Target: Rrf2 family transcriptional regulator from Acanthopleuribacteraceae

Target sequence: MLRLPKSVDYGILILLTLYEADQAETLSALQVARACGLPHQQVAKLLKLLQRRDAVESIRGPRGGYRLKADGAVLSLQQIYDMIEGPLALTECMSDEPCHCRVMENCRLQPYMVAVNQTIEHAFSGITLRQISEKKKPLPPFSDQIGMVV

Starting minibinder sequence: GKHHHKVIVKEDKDGDTIVIIKAFDKETGEYREVTIKLGDDEGSVADVEDTIFDMFEDQEDAERAFELVLEALELIAKGVKEIKINITN

Predicted complex (target, then binder):
């Protein structure tokens, strides 16, 4: 089944919440969780991950909290996916993990799956937090923008 | 009701905000206490949040306590010197 991992969905919502907050304002993990309608524990965990990936910052002092870093508005869905899950890999053969498809060491499908994987990455790269927040229409499907095939 | 979690938010003599978190550990029968100083090169509100949610067993108590801490920080900024928060389980 092809679907975004929940962590990626949650990460996008968290980043949108921070993007749409007043730039002078910082938010606690609890405040973000309530604004997103997400469980506090998962939001807190993802905020720390996003901080390690340099997408958000934690401001010190009694009025501190989390804030989106200055270039966060131009973060693409592909960059957010990569921060949370690492590079997109539709099949085990494209991941960093061992592939158990030993019967097909010269897999005839791999070149085609690489092309499909790249098509999805390209589509994600065309969608930014700013576009989503401004309710702009997503980019057209890959086939309309690029005539590339396997 | 006989064991209370406590949070104290106050300004120290140097003007820095201090948050003292006291949680009762039912398994040891002892209170655990953590002090976080909030300043330019010190702890953060995120550290206070993490500590409360780590030390308080009941998530609803942790949420209530932390919301009261946020309100207390606003009051300290307006000149209040100390606020004591009691969470009864």

All structures and effects described here are computed predictions, and no binding has been measured.

## Round 1: G39K+D41N+E49M+F66Y

In helix 1 of the binder, Glu49 hydrogen-bonds to target His40 and the backbone of Ala29 and Leu30. Binder Phe66 rests against target Ser28 and Leu30, while loop residues Gly39 and Asp41 graze target Arg60.

The combination is predicted to strongly destabilize the complex, so the starting design remains the current lead. No reliable pose emerges. Methionine cannot replace the glutamate's hydrogen bonds, a plausible cause that this round does not isolate.

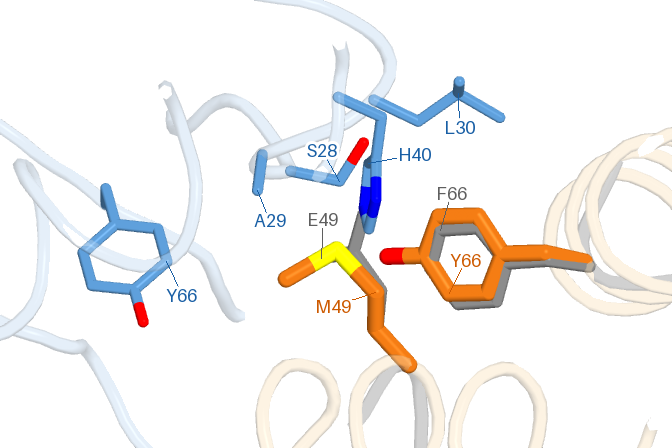
E49M+F66Y overlaid on the earlier pose, with old side chains in gray, new ones in orange, and target Ser28, Ala29, Leu30, His40 and Tyr66 in blue. These views use one predicted model apiece and draw its polar contacts as dashes; the text goes by what most predictions agree on, which may be fewer bonds.

## Round 2: G39N+E74H

Binder Gly39 lightly touches target Arg60 and Gly61, and Glu74 in helix 2 forms a salt bridge with target Arg63.

This pair is predicted to stabilize the complex and becomes the current lead. Binder Asn39 and Gly43 now make backbone-to-backbone hydrogen bonds with target Gly61, while His74 has no lasting contact. Closer pairing of the loops may outweigh the lost salt bridge, though neither mutation is tested alone.

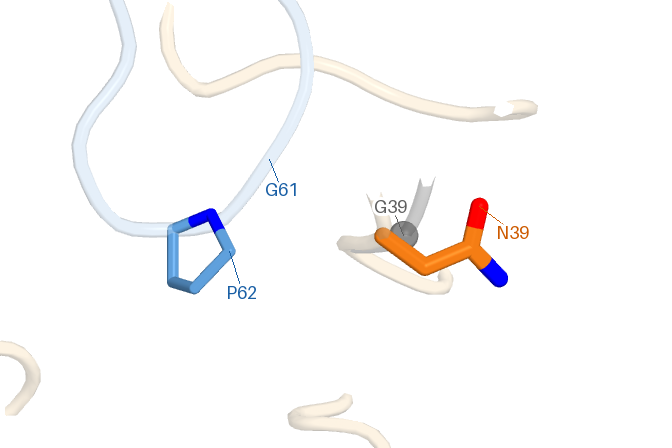
G39N beside target Gly61 and Pro62.

## Round 3: L73F

Leu73, in the binder's helix 2, only just reaches target Pro62.

Phenylalanine here is predicted to stabilize the complex and is carried forward. It packs against Pro62, as binder Thr17 now does too. Aromatic faces pair well with proline rings, so the larger side chain probably covers this target loop better.

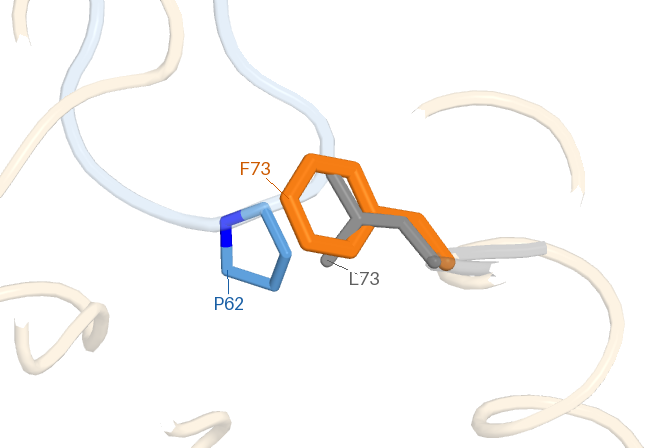
L73F next to target Pro62.

## Round 4: D50F

Binder Asp50, in helix 1, forms a salt bridge with target Lys48.

The prediction is a strongly destabilized complex, and the mutation is dropped. Phe50 merely brushes Lys48, apparently giving up a charge pair for little packing.

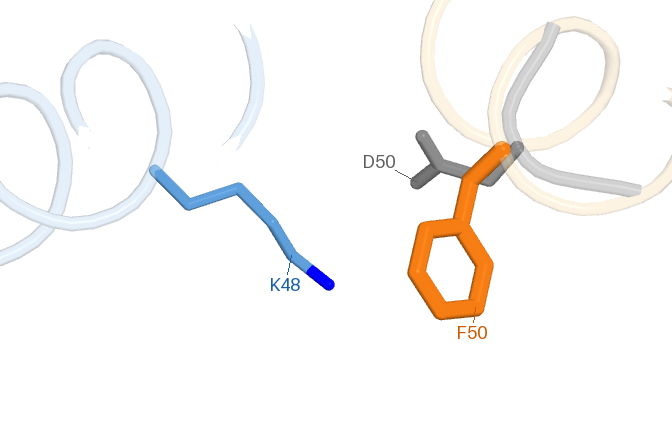
D50F near target Lys48.

## Round 5: D50F+A62Q+F66V+H74E

In the current lead, Asp50 still pairs with target Lys48, and Phe66 lies against target Ser28 and Leu30. Binder Ala62 and His74 have no steady partners.

Together, these mutations are predicted to stabilize the complex, and all four enter the current lead. Phe50 now packs against target Ala44, Lys45 and Lys48, and Val66 against Leu30 and His40. Gln62 grazes target Gln41, and Glu74 does not recover its salt bridge. Binder Phe53 gains packing with target Gln41 and Ala44, and Glu63 with His40, while Val45 loosens from target Gly64.

The contrast with round 4 shows that context matters. Perhaps the smaller Val66 lets helix 1 settle so that Phe50 reaches the alanine and the lysines' nonpolar stems, but no single mutation can take the credit.

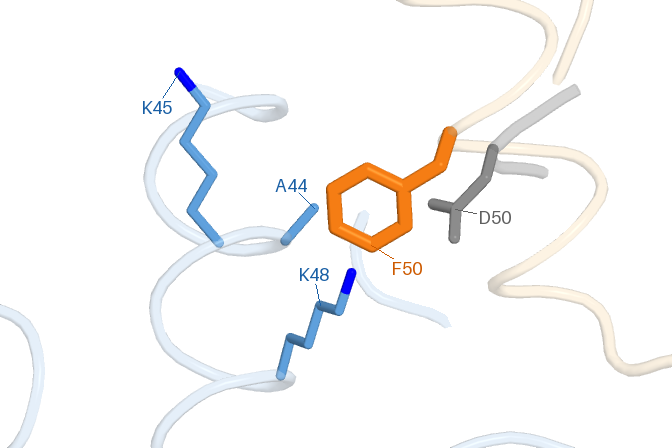
D50F with target Ala44, Lys45 and Lys48.

## Round 6: T17V+L38Q

Both residues sit on binder strands. Thr17 contacts target Pro62, and Leu38 covers Gly61 and Pro62.

The pair is predicted to destabilize the complex and is not kept. Val17 still meets Pro62, but Gln38 retains only Gly61. Losing leucine's nonpolar cover over the proline seems the likelier cause.

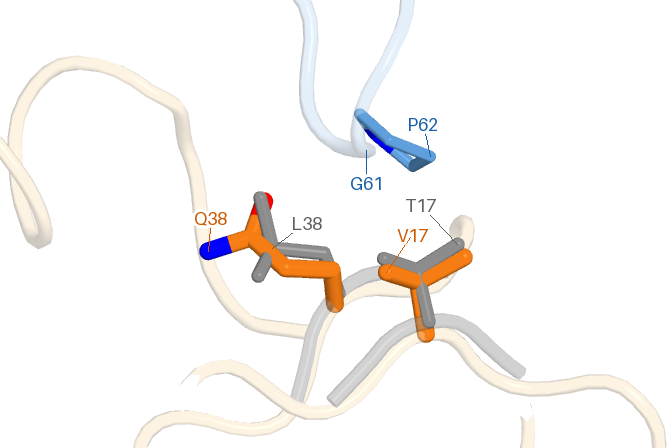
T17V+L38Q around target Gly61 and Pro62.

## Round 7: F53Y

Phe53, in the binder's helix 1, sits against target His40, Gln41 and Ala44.

Adding a hydroxyl is predicted to destabilize the complex severely, so Phe53 stays. Tyr53 keeps His40 and Ala44 but not Gln41, and binder Glu49 loses its hydrogen bond to His40. The polar tip may fit poorly and disturb its neighbors.

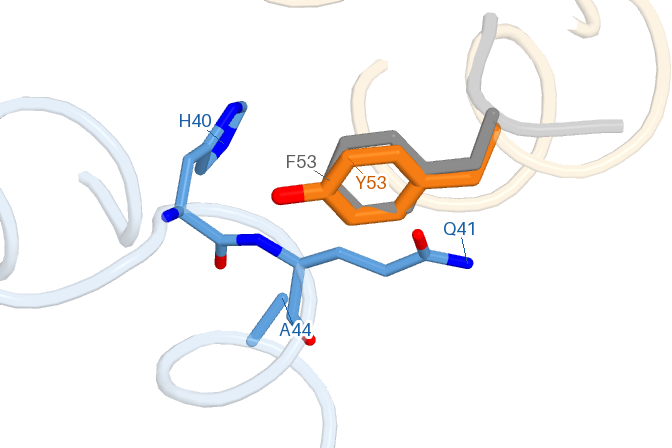
F53Y beside target His40, Gln41 and Ala44.

## Round 8: F50M

Binder Phe50 spans target Ala44, Lys45 and Lys48.

Methionine is predicted to destabilize the complex, leaving the current lead unchanged. Met50 packs only against Lys48, suggesting that a slim, flexible chain covers this helical surface less well than a ring.

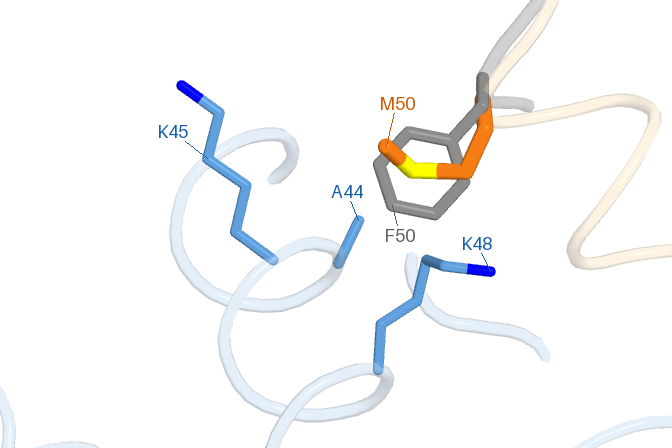
F50M with target Ala44, Lys45 and Lys48.

## Round 9: N39D+E42Q+A46R+L70G

Binder Asn39 bonds through its backbone to target Gly61, and Glu42 skims Arg60 and Gly61. Binder Ala46 and Leu70 rest on target Tyr66 and Gln31, respectively.

A large destabilization is predicted, and the set is discarded. With no dependable pose, the cause is uncertain. Arginine may crowd target Tyr66, while glycine removes packing and may weaken helix 2.

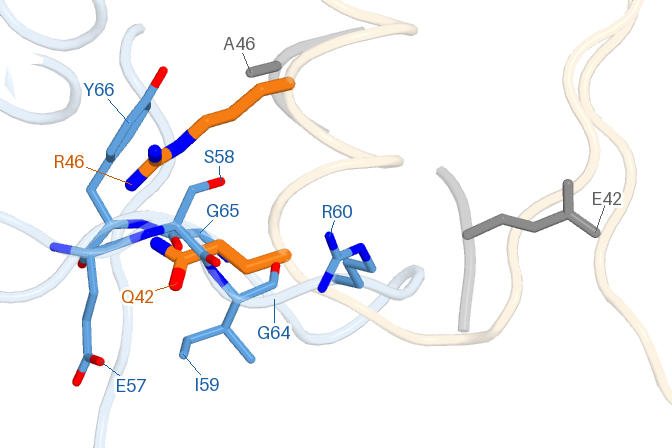
E42Q+A46R overlaid on the earlier pose, near target Ser58, Ile59, Arg60 and Tyr66.

## Round 10: V66T+F73R

Binder Val66 contacts target Leu30 and His40, and Phe73 lies on target Pro62.

These mutations are predicted to destabilize the complex and are not retained. Thr66 keeps the same partners, Arg73 hydrogen-bonds to the backbone of target Pro62 and Gly64, and the backbone of binder Asp41 bonds to target Arg60. The new bonds compete with water and may not repay the loss of nonpolar surface.

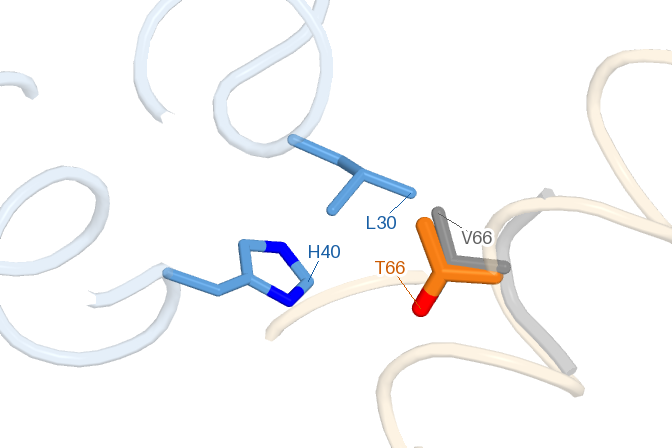
V66T next to target Leu30 and His40.

## Round 11: F50E+F73I

Binder Phe50 covers target Ala44, Lys45 and Lys48, while Phe73 covers target Pro62.

The variant is predicted to destabilize the complex sharply, so both rings stay. Glu50 forms a salt bridge with Lys48, and Ile73 still touches Pro62. Binder Thr17 loses that proline, while Glu49 gains packing with target Ser28. In this background, a charge pair and a smaller hydrophobe seem poor substitutes for broad aromatic contact.

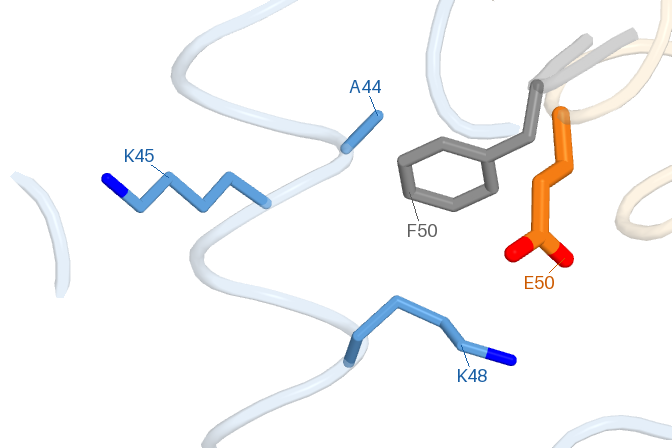
F50E with target Ala44, Lys45 and Lys48.

## Round 12: G43W+S44L+A46Y+V66L

Binder Gly43 shares a backbone hydrogen bond with target Gly61, and Ser44 skims target Ser58 through Gly61. Binder Ala46 meets target Tyr66, and binder Val66 meets Leu30 and His40.

Enlarging all four is predicted to greatly destabilize the complex, and the current lead stands. The variant cannot be placed with confidence. Crowding where the chains approach closely is one possible reason.

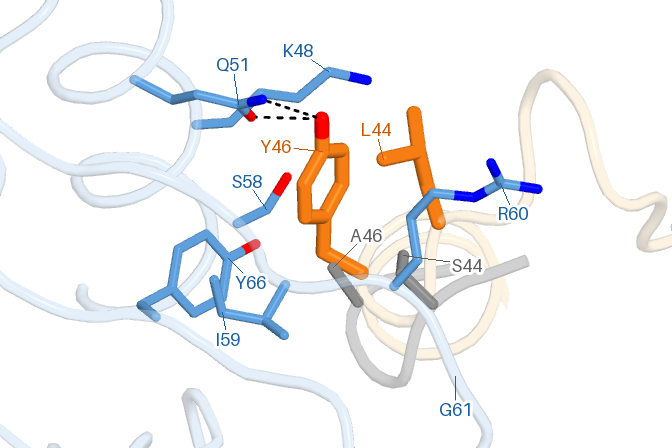
S44L+A46Y near target Lys48, Gln51, Ser58 through Gly61, and Tyr66.

## Round 13: D40A+G43N+E49D+E67D

In the binder loop, Asp40 grazes target Arg60 and Gly43 bonds to target Gly61. Binder Glu49 hydrogen-bonds to target Ala29, Leu30 and His40, and Glu67 forms a salt bridge with target Arg34.

The complex is predicted to be strongly destabilized, and nothing carries forward. No clear pose is found. Aspartate keeps each glutamate's charge but may lack its reach, and replacing Gly43 could also strain the loop.

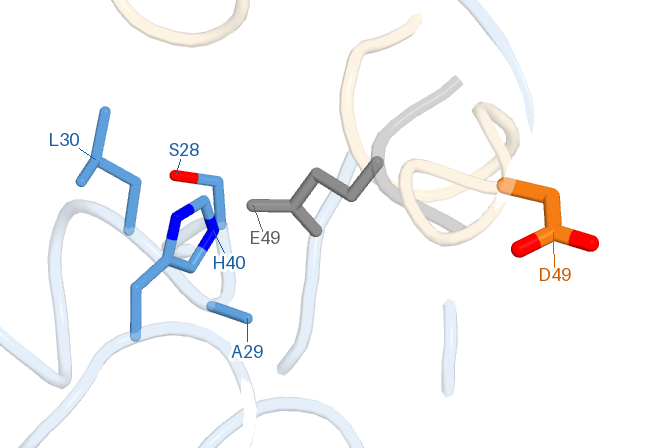
E49D overlaid on the earlier pose, with target Ser28, Ala29, Leu30 and His40.

## Round 14: E42N+E67P

Binder Glu42 lightly contacts target Arg60 and Gly61, while Glu67 in helix 2 pairs with target Arg34.

This pair is predicted to destabilize the complex substantially and is set aside. Asn42 remains peripheral. The salt bridge disappears, and binder Pro67 and Leu70 pack against target Leu30. Binder Glu63 loses Leu30 and His40, and Glu49 loses its bond to target Ala29. Proline probably distorts the helix, spreading the disruption.

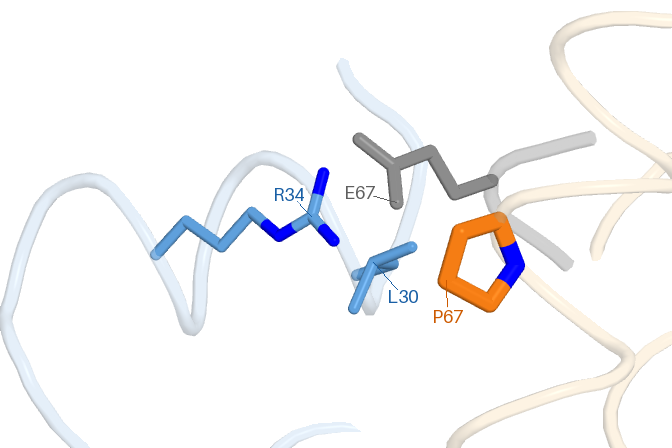
E67P near target Leu30 and Arg34.

## Round 15: E49S+E67K

Binder Glu49 engages target His40 and the Ala29 and Leu30 backbone, and Glu67 complements the charge of target Arg34.

Replacing both is predicted to heavily destabilize the complex, so the glutamates remain. There is no trustworthy pose to inspect. Serine is probably too short for the hydrogen bonds, and lysine may repel Arg34.

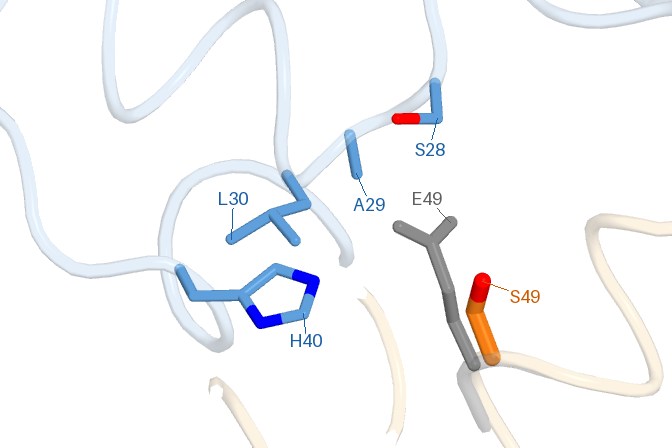
E49S overlaid on the earlier pose, with target Ser28, Ala29, Leu30 and His40.

## Round 16: V45A

Val45, in the binder's helix 1, makes only glancing contact with target Ser28, Gly61, Pro62 and Gly64.

Trimming it is predicted to strongly destabilize the complex, and valine is kept. Ala45 just reaches Gly61. Binder Asn39 loses its bond to Gly61, Ala46 its packing with target Tyr66, and Glu49 its bond to target Ala29, although Ala77 gains contact with target Arg63. Valine may act as a spacer that holds its neighbors in position.

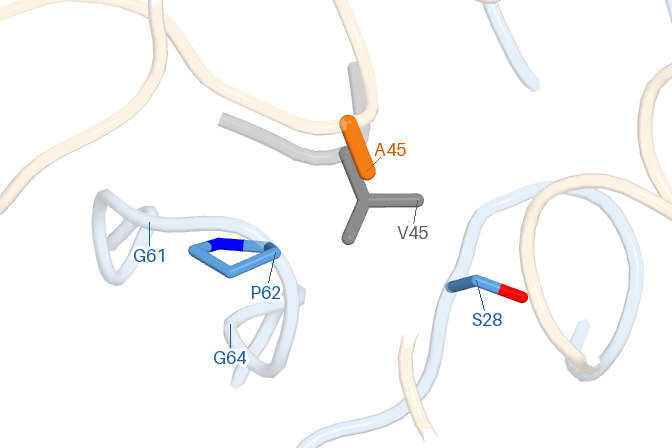
V45A among target Ser28, Gly61, Pro62 and Gly64.

## Round 17: L38W+E67Q

Binder Leu38 lies over target Gly61 and Pro62, and Glu67 forms its salt bridge with target Arg34.

Major destabilization of the complex is predicted, and the current lead is retained. Trp38 keeps leucine's partners, but binder Asn39 loses its backbone bond to Gly61. Gln67 makes only a hydrogen bond to Arg34. Extra bulk by the loop and the missing charge could both contribute.

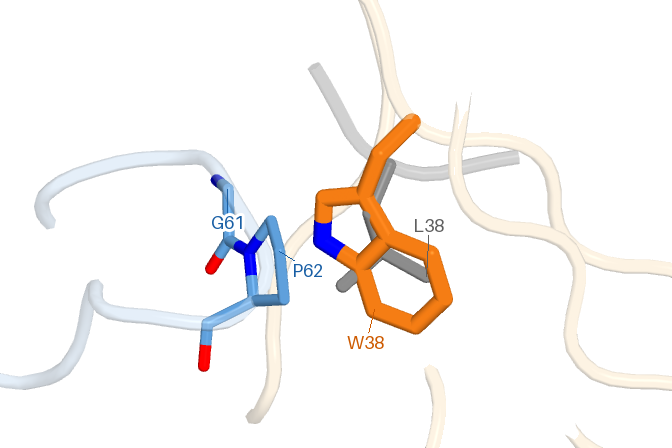
L38W beside target Gly61 and Pro62.

## Final design

The best design comes from round 5 and carries G39N+D50F+A62Q+F66V+L73F, with position 74 back to glutamate. These mutations are predicted to greatly stabilize the complex relative to the start, and the interface is modelled with confidence.

Final sequence: GKHHHKVIVKEDKDGDTIVIIKAFDKETGEYREVTIKLNDDEGSVADVEFTIFDMFEDQEDQERAVELVLEAFELIAKGVKEIKINITN

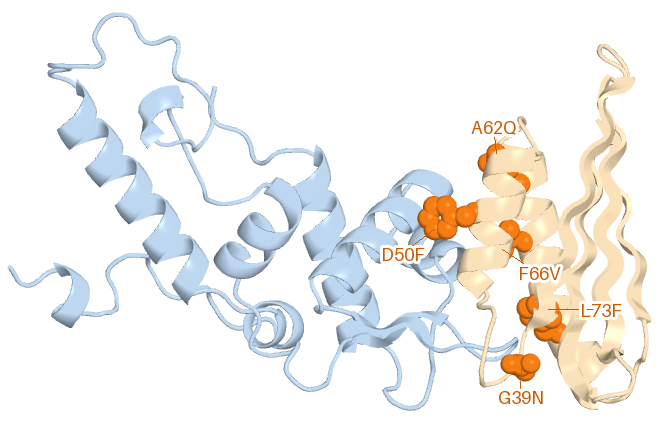
The whole final complex, with the target in pale blue, the binder in pale orange and side chains that differ from the start as orange spheres.

## What this target wants

At the target's Gly61 and Pro62 loop, the predictions favor backbone pairing with binder Asn39 and Gly43, plus packing from Thr17, nonpolar Leu38 and aromatic Phe73. Along target His40 through Lys48, they favor phenylalanine at binder positions 50 and 53, although Phe50 is favored only with its round 5 companions.

Around target Ala29 through Arg34, the preferred binder has long acidic side chains: Glu49 for the backbone and nearby His40, and Glu67 for Arg34. This is less certain, since neither is mutated alone. Binder Glu63, Val66 and Leu70 add packing there, while Val45 appears to support neighboring contacts and small Ala46 fits against target Tyr66.

The predictions argue against alanine at binder position 45, methionine at 50 and tyrosine at 53. They also disfavor combinations that shorten or neutralize Glu49 or Glu67, add bulk around the binder loop, make nonpolar contacts polar, or put proline or glycine into helix 2.